# Variants of a nanobody designed against an ASCH domain-containing protein

Target, an ASCH domain-containing protein from Weissella: MTPVVIDELAELVVKDKKVGTTSAVSLYEHDEPMPYVGALSIVLNSAEQPVAVIEATQVEKIRFDDVTPEHARLEGEGDLSLSYWRQVHKDIFESLFQGELGRPFNGDELVIFETFKRVF

Starting nanobody (VHH), numbered sequentially along the chain: EVQLVESGGGVVQPGGSLRLSCAASGRTFIKYKMSWVRQAPGKGPEWVSSISKGSDETLYADSVKGRFTISRDNSKNTLYLQMNSLRPEDTALYYCAKENRGLLYTLYSSQGTLVTVSS

The predicted pose of the binder on its target:
Amino acid sequence: MTPVVIDELAELVVKDKKVGTTSAVSLYEHDEPMPYVGALSIVLNSAEQPVAVIEATQVEKIRFDDVTPEHARLEGEGDLSLSYWRQVHKDIFESLFQGELGRPFNGDELVIFETFKRVF
Amino acid sequence: EVQLVESGGGVVQPGGSLRLSCAASGRTFIKYKMSWVRQAPGKGPEWVSSISKGSDETLYADSVKGRFTISRDNSKNTLYLQMNSLRPEDTALYYCAKENRGLLYTLYSSQGTLVTVSS
């Protein structure tokens, strides 16, 4: 991700406009922890500066194709539409799957959707 | 499950030294940039230092340059912070942190180890 995108997403969290985030199950290593309710994370900007602390309040494992308009709204990006969400996340995951796994991404892949609250 | 366990904190006088260690479980340690972050009581978190997965790049906050040294031993899944010439303003809870997998740039935070610099 580019520094501009990193900073944009971090600002959405600071403004409480972004309260959800998505990751792909297949990109986790076997012994790597997956998100869990109550987990604390430090949000960084592109200059490595902490800008917020968030706590996971809900964690869902769902198929990419089963992501809903409400999930897209919670993620807080762009026009908040599901179509915007799908296009952006499909493009990003296709790149990550090719680069890290050497295989294509498709809509049957499991993603983890975290809902969170800012606690600092 | 990955656990990050810090050790090496304590009480020291100004001008003293401490070496913090962070032991990570699992094999994923070597794939990630690692960082030290600190939080003084009542304040927000402050980034201290980062080290690349290959140890070929290190970065420091201006407030600690020349006094702190970050290092890692990937064969032991251990991150270190050597802290020299400690000052009262270095008093904080120190966390080691691993970059998360999500598209939001975040670090997984541990419970931390307390460093107190006072006479």

Nothing was measured experimentally; all structures and effects on binding were computed predictions.

## 1. Positions 101, 103 and 107

Three mutations in the binder's CDR3 loop, Arg101 to His, Leu103 to Phe and Leu107 to Gly, gave a predicted loss. His101 offered a hydrogen bond where arginine had formed salt bridges with target Glu29, Glu32 and Glu100. Phe103 exchanged target Ile92 and Phe93 for Leu9, and Gly107 lost the backbone hydrogen bond to target Ile42 and the contact with Leu44. The starting design remained the parent sequence.

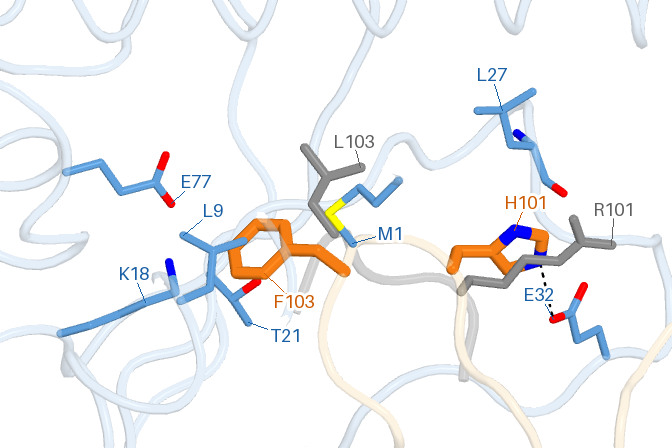
Leu103 to Phe and Arg101 to His (old side chains gray, new orange), with target Met1, Leu9, Leu27 and Glu32 in blue. Only one of the repeated predictions is pictured each time, with dashes for its possible hydrogen bonds; the description keeps to bonds found in a majority of the models.

## 2. Positions 31, 32 and 100

Lys31 to His and Tyr32 to Phe in CDR1, with Asn100 to Gly in CDR3, ranked higher. His31 replaced a salt bridge to target Glu29 with a hydrogen bond, Phe32 lay against target Glu32 without tyrosine's hydrogen bond, and Gly100 made no lasting contact. These changes did not explain the gain. All three mutations were carried forward.

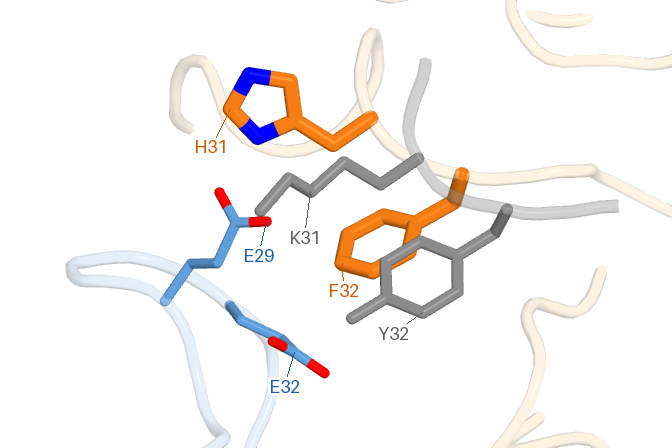
Lys31 to His and Tyr32 to Phe, with target Glu29 and Glu32.

## 3. Positions 28, 33 and 104

Combining Thr28 to Ser, Lys33 to His and Leu104 to Asn produced a large predicted loss, and the parent sequence stood. Leu104 had occupied a mostly hydrophobic pocket formed by target Leu9, Val13, Lys18, Val43 and Phe116, whereas the polar asparagine only grazed Ile42 and Val43. The salt bridge from Lys33 to target Glu48 also disappeared, and the binder shifted.

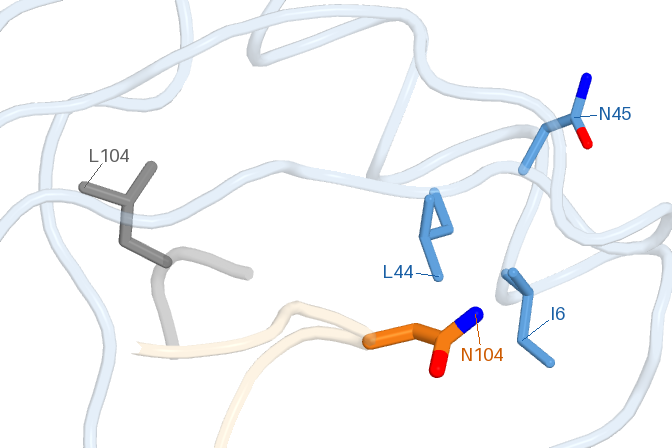
Leu104 to Asn, with the old binder superposed on the new pose near target Ile6, Leu44 and Asn45.

## 4. Position 106

Thr106 to Arg, in CDR3, gave a predicted gain and entered the parent sequence. Threonine had rested on Ser41 and Val43 of a target strand. Arginine hydrogen-bonded to Ser41 and reached target Glu114 to form a salt bridge, the likely source of the gain. Binder Leu104 also picked up a contact with target Thr21.

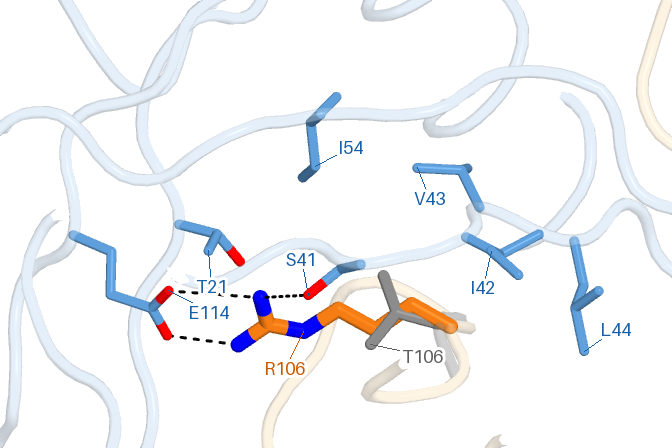
Thr106 to Arg, with target Ser41, Val43 and Glu114.

## 5. Positions 28, 104 and 105

A variant with Thr28 to Lys, Leu104 to Trp and Tyr105 to Ile ranked far lower and was dropped. The binder moved, and Trp104 lost target Leu9, Val13 and Lys18, perhaps because the indole was too bulky to sit as leucine had. The backbone at 105 paired with target Ile42 instead of Leu44, and the hydrogen bond to Glu48 vanished. Lys28 scarcely reached the target's acidic loop.

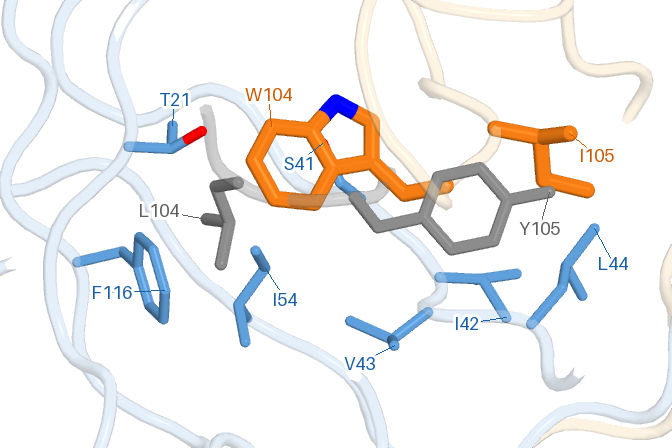
Leu104 to Trp and Tyr105 to Ile, with the old binder superposed on the new pose near target Ile42, Leu44 and Phe116.

## 6. Position 103

Leu103 to Pro brought a predicted loss and was not kept. Leucine had touched His89 and Ile92 on a target helix; proline retained Ile92 and traded His89 for Met1. Proline is nonpolar but restricts the backbone and lacks an amide hydrogen, which may have suited this loop poorly.

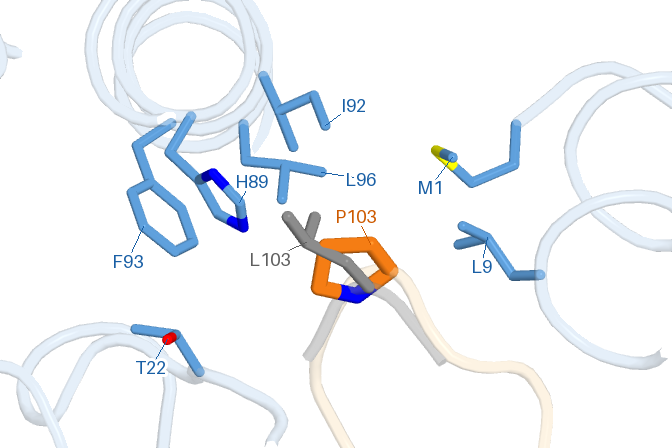
Leu103 to Pro, with target Met1, His89 and Ile92.

## 7. Positions 32 and 106

Phe32 to Val with Arg106 to Asn ranked lower, leaving the parent sequence unchanged. Val32 still touched target Glu32, and Asn106 still hydrogen-bonded to target Ser41. The neutral amide could not preserve the salt bridge to Glu114, a plausible cost that this step did not isolate.

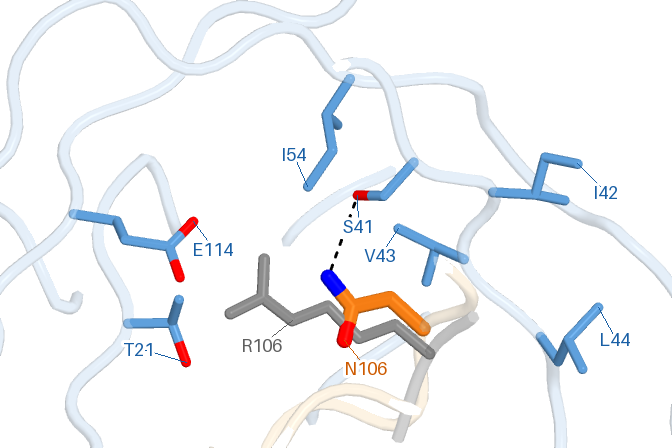
Arg106 to Asn, with target Ser41, Val43 and Glu114.

## 8. Position 108

Tyr108 to Ala, at the end of CDR3, caused a large predicted loss and was discarded. Tyrosine had hydrogen-bonded to target Tyr28, while alanine only brushed target Leu40 and Ser41. Framework contacts with target Pro33 and Phe120 also went, suggesting that the tyrosine helped seat the binder.

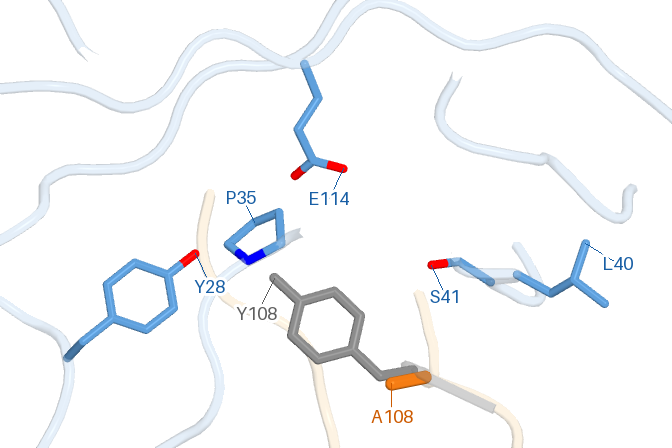
Tyr108 to Ala, with target Tyr28, Leu40 and Ser41.

## 9. Position 103

With Leu103 to Asn, the design ranked far lower, so leucine stayed. Asparagine left target His89 and Ile92 for Met1 and Leu9. Placing an amide among these nonpolar side chains probably cost hydration without supplying hydrogen bonds in return.

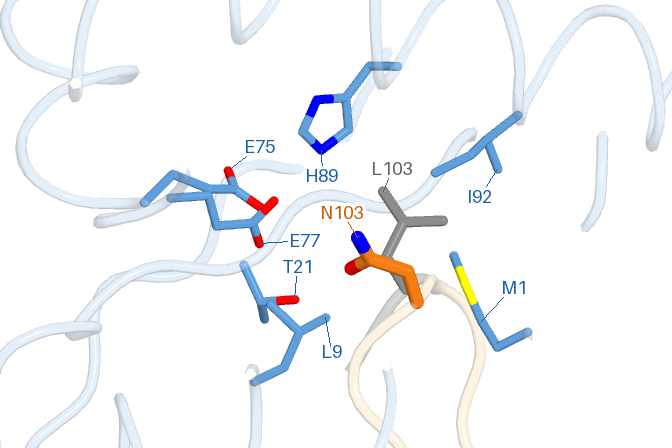
Leu103 to Asn, with target Met1, Leu9, His89 and Ile92.

## 10. Positions 27, 105 and 106

Arg27 to Phe, Tyr105 to Asn and Arg106 to Lys together gave a large predicted loss and were not retained. Position 27 remained peripheral. Lys106 kept the salt bridge to target Glu114 but not the hydrogen bond to Ser41. Asn105 preserved backbone pairing with target Leu44 and bonded to the Asn45 backbone, but no longer reached Glu48. Losing the aromatic ring may have contributed.

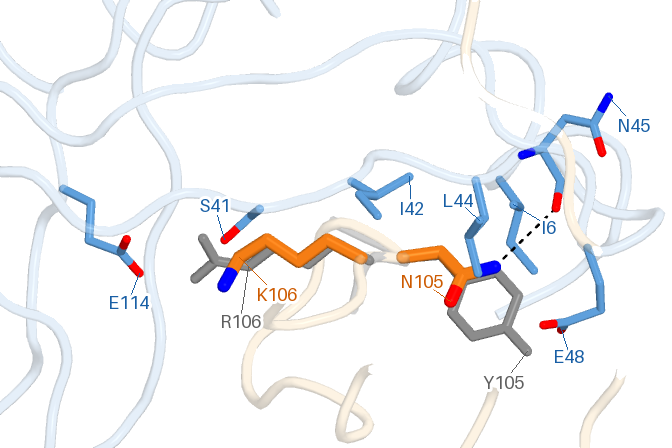
Tyr105 to Asn and Arg106 to Lys, with target Ser41, Asn45, Glu48 and Glu114.

## 11. Positions 27, 106 and 107

The combination of Arg27 to Phe, Arg106 to Thr and Leu107 to Met ranked far lower and was set aside. Phe27 touched target Pro33, and Met107 reproduced leucine's contacts with target Ile42 and Leu44. Threonine reversed step 4 and removed the salt bridge to target Glu114, which probably explained part of the loss.

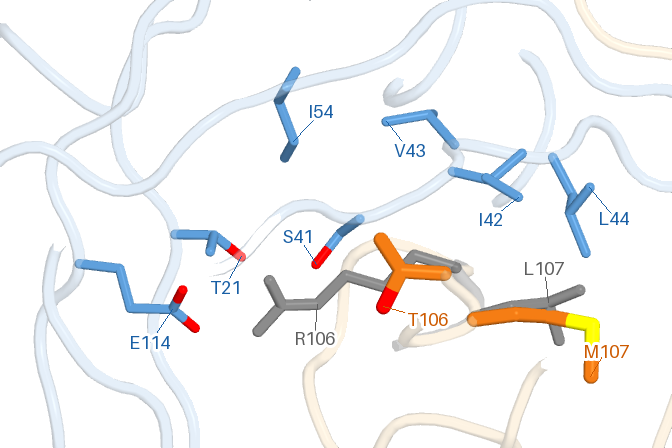
Arg106 to Thr and Leu107 to Met, with target Ile42, Leu44 and Glu114.

## 12. Positions 102 and 105

Gly102 to Ala and Tyr105 to Leu led to a large predicted loss, and neither was kept. Ala102, like glycine, made only glancing contacts around target Thr22 and Ser23. Leu105 held target Ile6 and Leu44 but lost Glu48, suggesting that hydrophobic bulk alone could not replace tyrosine's ring and hydroxyl.

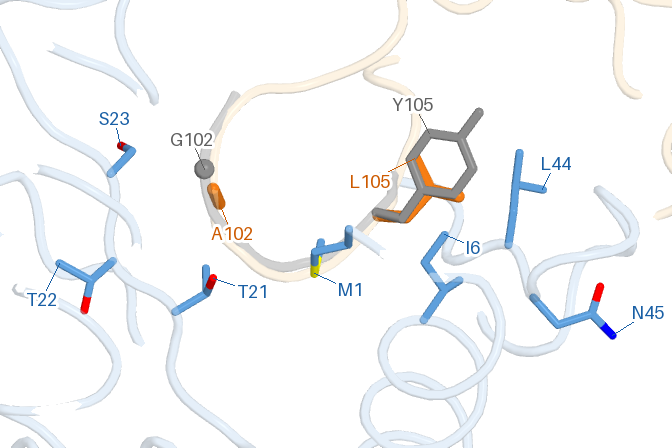
Tyr105 to Leu and Gly102 to Ala, with target Ile6, Thr22, Ser23 and Leu44.

## 13. Positions 28 and 103

Thr28 to Asp with Leu103 to Val ranked higher and became the parent sequence. Val103 gave up target His89 but sat against Met1, Ile92 and Phe93, and its backbone hydrogen-bonded to that of target Thr22. Asp28 lost target Glu29 and Asp31 and placed a negative charge near Glu32. Valine thus seemed the likelier contributor, although neither mutation was tested alone.

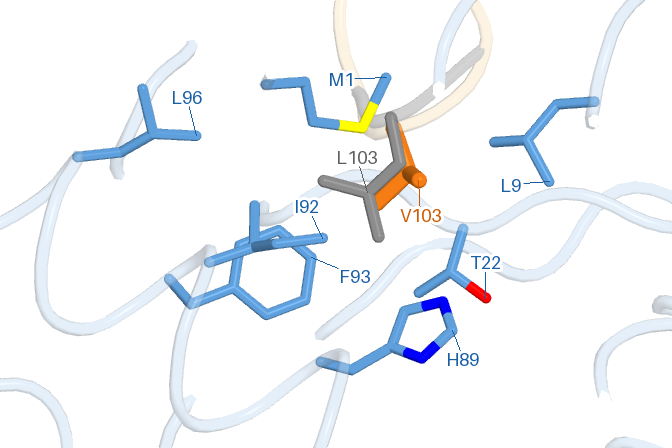
Leu103 to Val, with target Met1, Thr22, Ile92 and Phe93.

## 14. Position 107

Leu107 to Thr resulted in a large predicted loss and was not adopted. Both residues paired with the target Ile42 backbone and touched Leu44, so their contacts did not explain the difference. The smaller, more polar threonine may have covered the strand less well; framework contacts with target Ile42 and Phe120 were also lost.

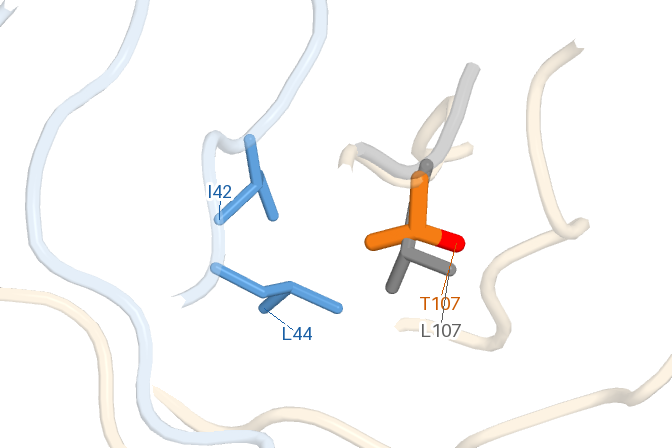
Leu107 to Thr, with target Ile42 and Leu44.

## 15. Positions 26, 101 and 102

Gly26 to Gln, Arg101 to Leu and Gly102 to Thr ranked far lower, and the parent sequence stood. Leu101 touched target Glu100 but lost arginine's salt bridge to Glu32, its hydrogen bond to the Leu27 backbone and its contact with Tyr28. Gln26 stayed peripheral, and Thr102 met target Ser23. As in step 1, removing a positive charge beside the acidic loop was a plausible cost.

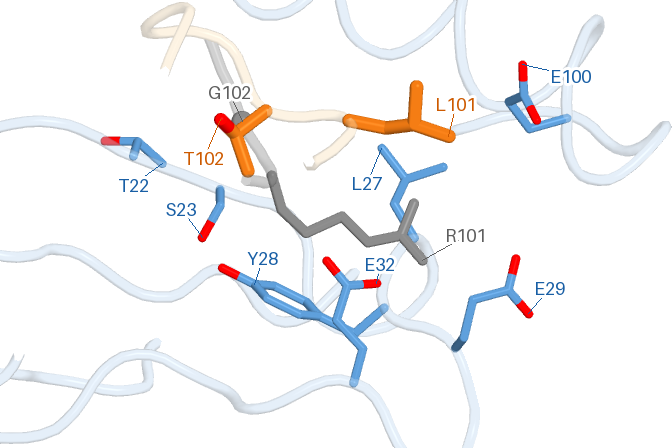
Arg101 to Leu and Gly102 to Thr, with target Ser23, Leu27, Glu32 and Glu100.

## 16. Positions 103, 105 and 108

Mutating Val103 to Ile, Tyr105 to Leu and Tyr108 to Ser gave a large predicted loss, and none was carried forward. CDR3 appeared to slip along the target strand: Ile103 took over the backbone pairing with target Leu44, and Leu105 paired with target Ile42. Ser108 lost the hydrogen bond to target Tyr28, while binder Leu104 lost target Phe116.

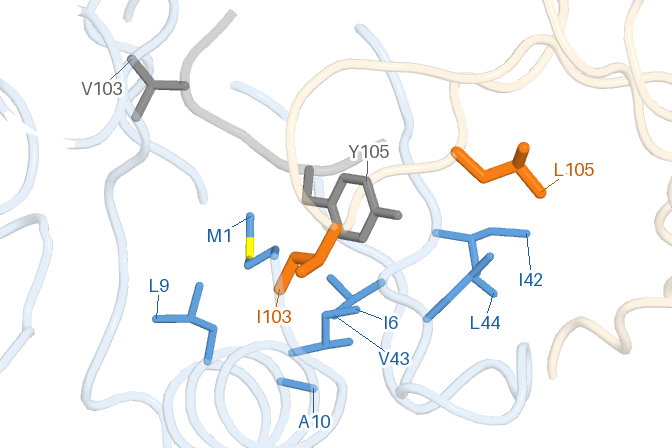
Val103 to Ile and Tyr105 to Leu, with the old binder superposed on the new pose near target Ile6, Ile42 and Leu44.

## 17. Position 106

Arg106 to His ranked far lower, so arginine remained. Histidine still touched target Ser41 but formed neither the hydrogen bond to it nor the salt bridge to Glu114. Shorter and mostly uncharged at neutral pH, it was probably a poor partner for that carboxylate.

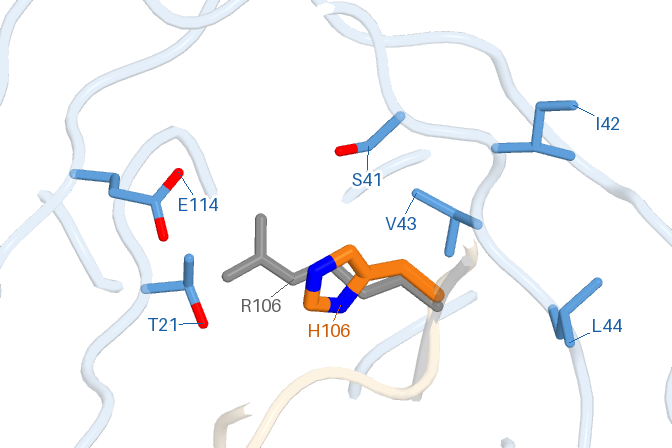
Arg106 to His, with target Ser41 and Glu114.

## 18. Positions 27, 31 and 32

Arg27 to Asn, His31 to Asn and Phe32 to Lys, all in CDR1, left the rank essentially unchanged, and the parent sequence was kept. Asn27 added a hydrogen bond to target Asp31, and Asn31 maintained the one to target Glu29. Lys32 formed a salt bridge with target Glu32 as binder Lys98 lost its own, possibly an even exchange.

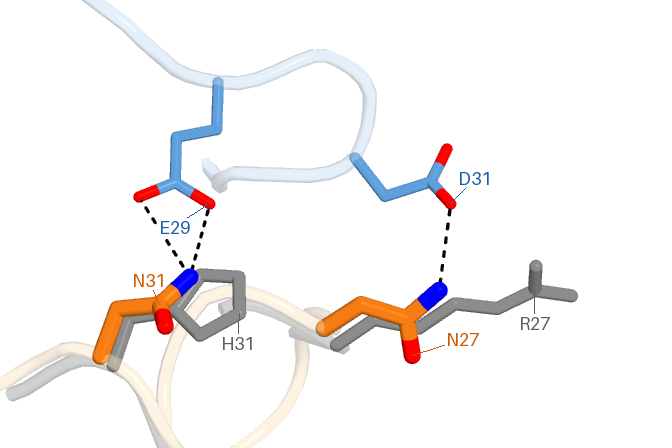
Arg27 to Asn and His31 to Asn, with target Glu29 and Asp31.

## Final design and predicted preferences

The design from step 13 ranked highest, far above the start. It carried Thr28 to Asp, Lys31 to His, Tyr32 to Phe, Asn100 to Gly, Leu103 to Val and Thr106 to Arg.

Final sequence: EVQLVESGGGVVQPGGSLRLSCAASGRDFIHFKMSWVRQAPGKGPEWVSSISKGSDETLYADSVKGRFTISRDNSKNTLYLQMNSLRPEDTALYYCAKEGRGVLYRLYSSQGTLVTVSS

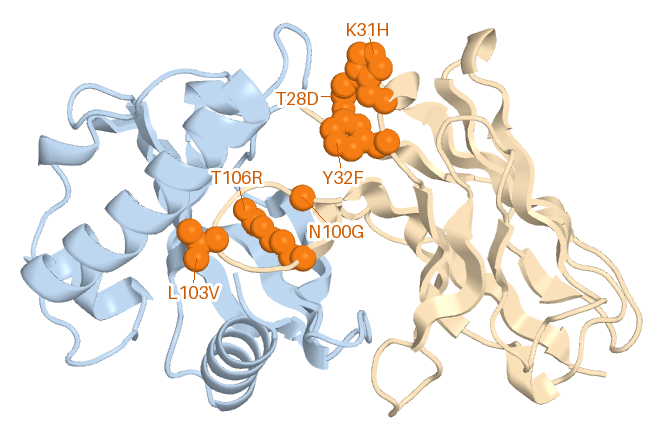
The final complex, with the target pale blue, the binder pale orange and side chains that differ from the start as orange spheres.

The predictions favored a CDR3 that paired with the target's backbone at Leu44, Ile42 and Leu40 through binder positions 105, 107 and 109. Framework residues Val37, Pro45, Trp47 and Tyr95 covered adjoining nonpolar surface, and CDR1 met the acidic loop, where positions 31 and 32 accepted several chemistries.

Single mutations gave the clearest preferences: a long, positive arginine at 106 for target Glu114, leucine over threonine at 107, tyrosine over alanine at 108, and an aliphatic side chain at 103, which was valine in the best design. Combined mutations suggested, less securely, keeping Arg101 beside target Glu32, Leu104 in the hydrophobic pocket, and Tyr105 spanning target Ile6, Leu44 and Glu48. The predictions disfavored proline or asparagine at 103, polar or very bulky replacements at 104, and loss of the positive charge at 101 or 106.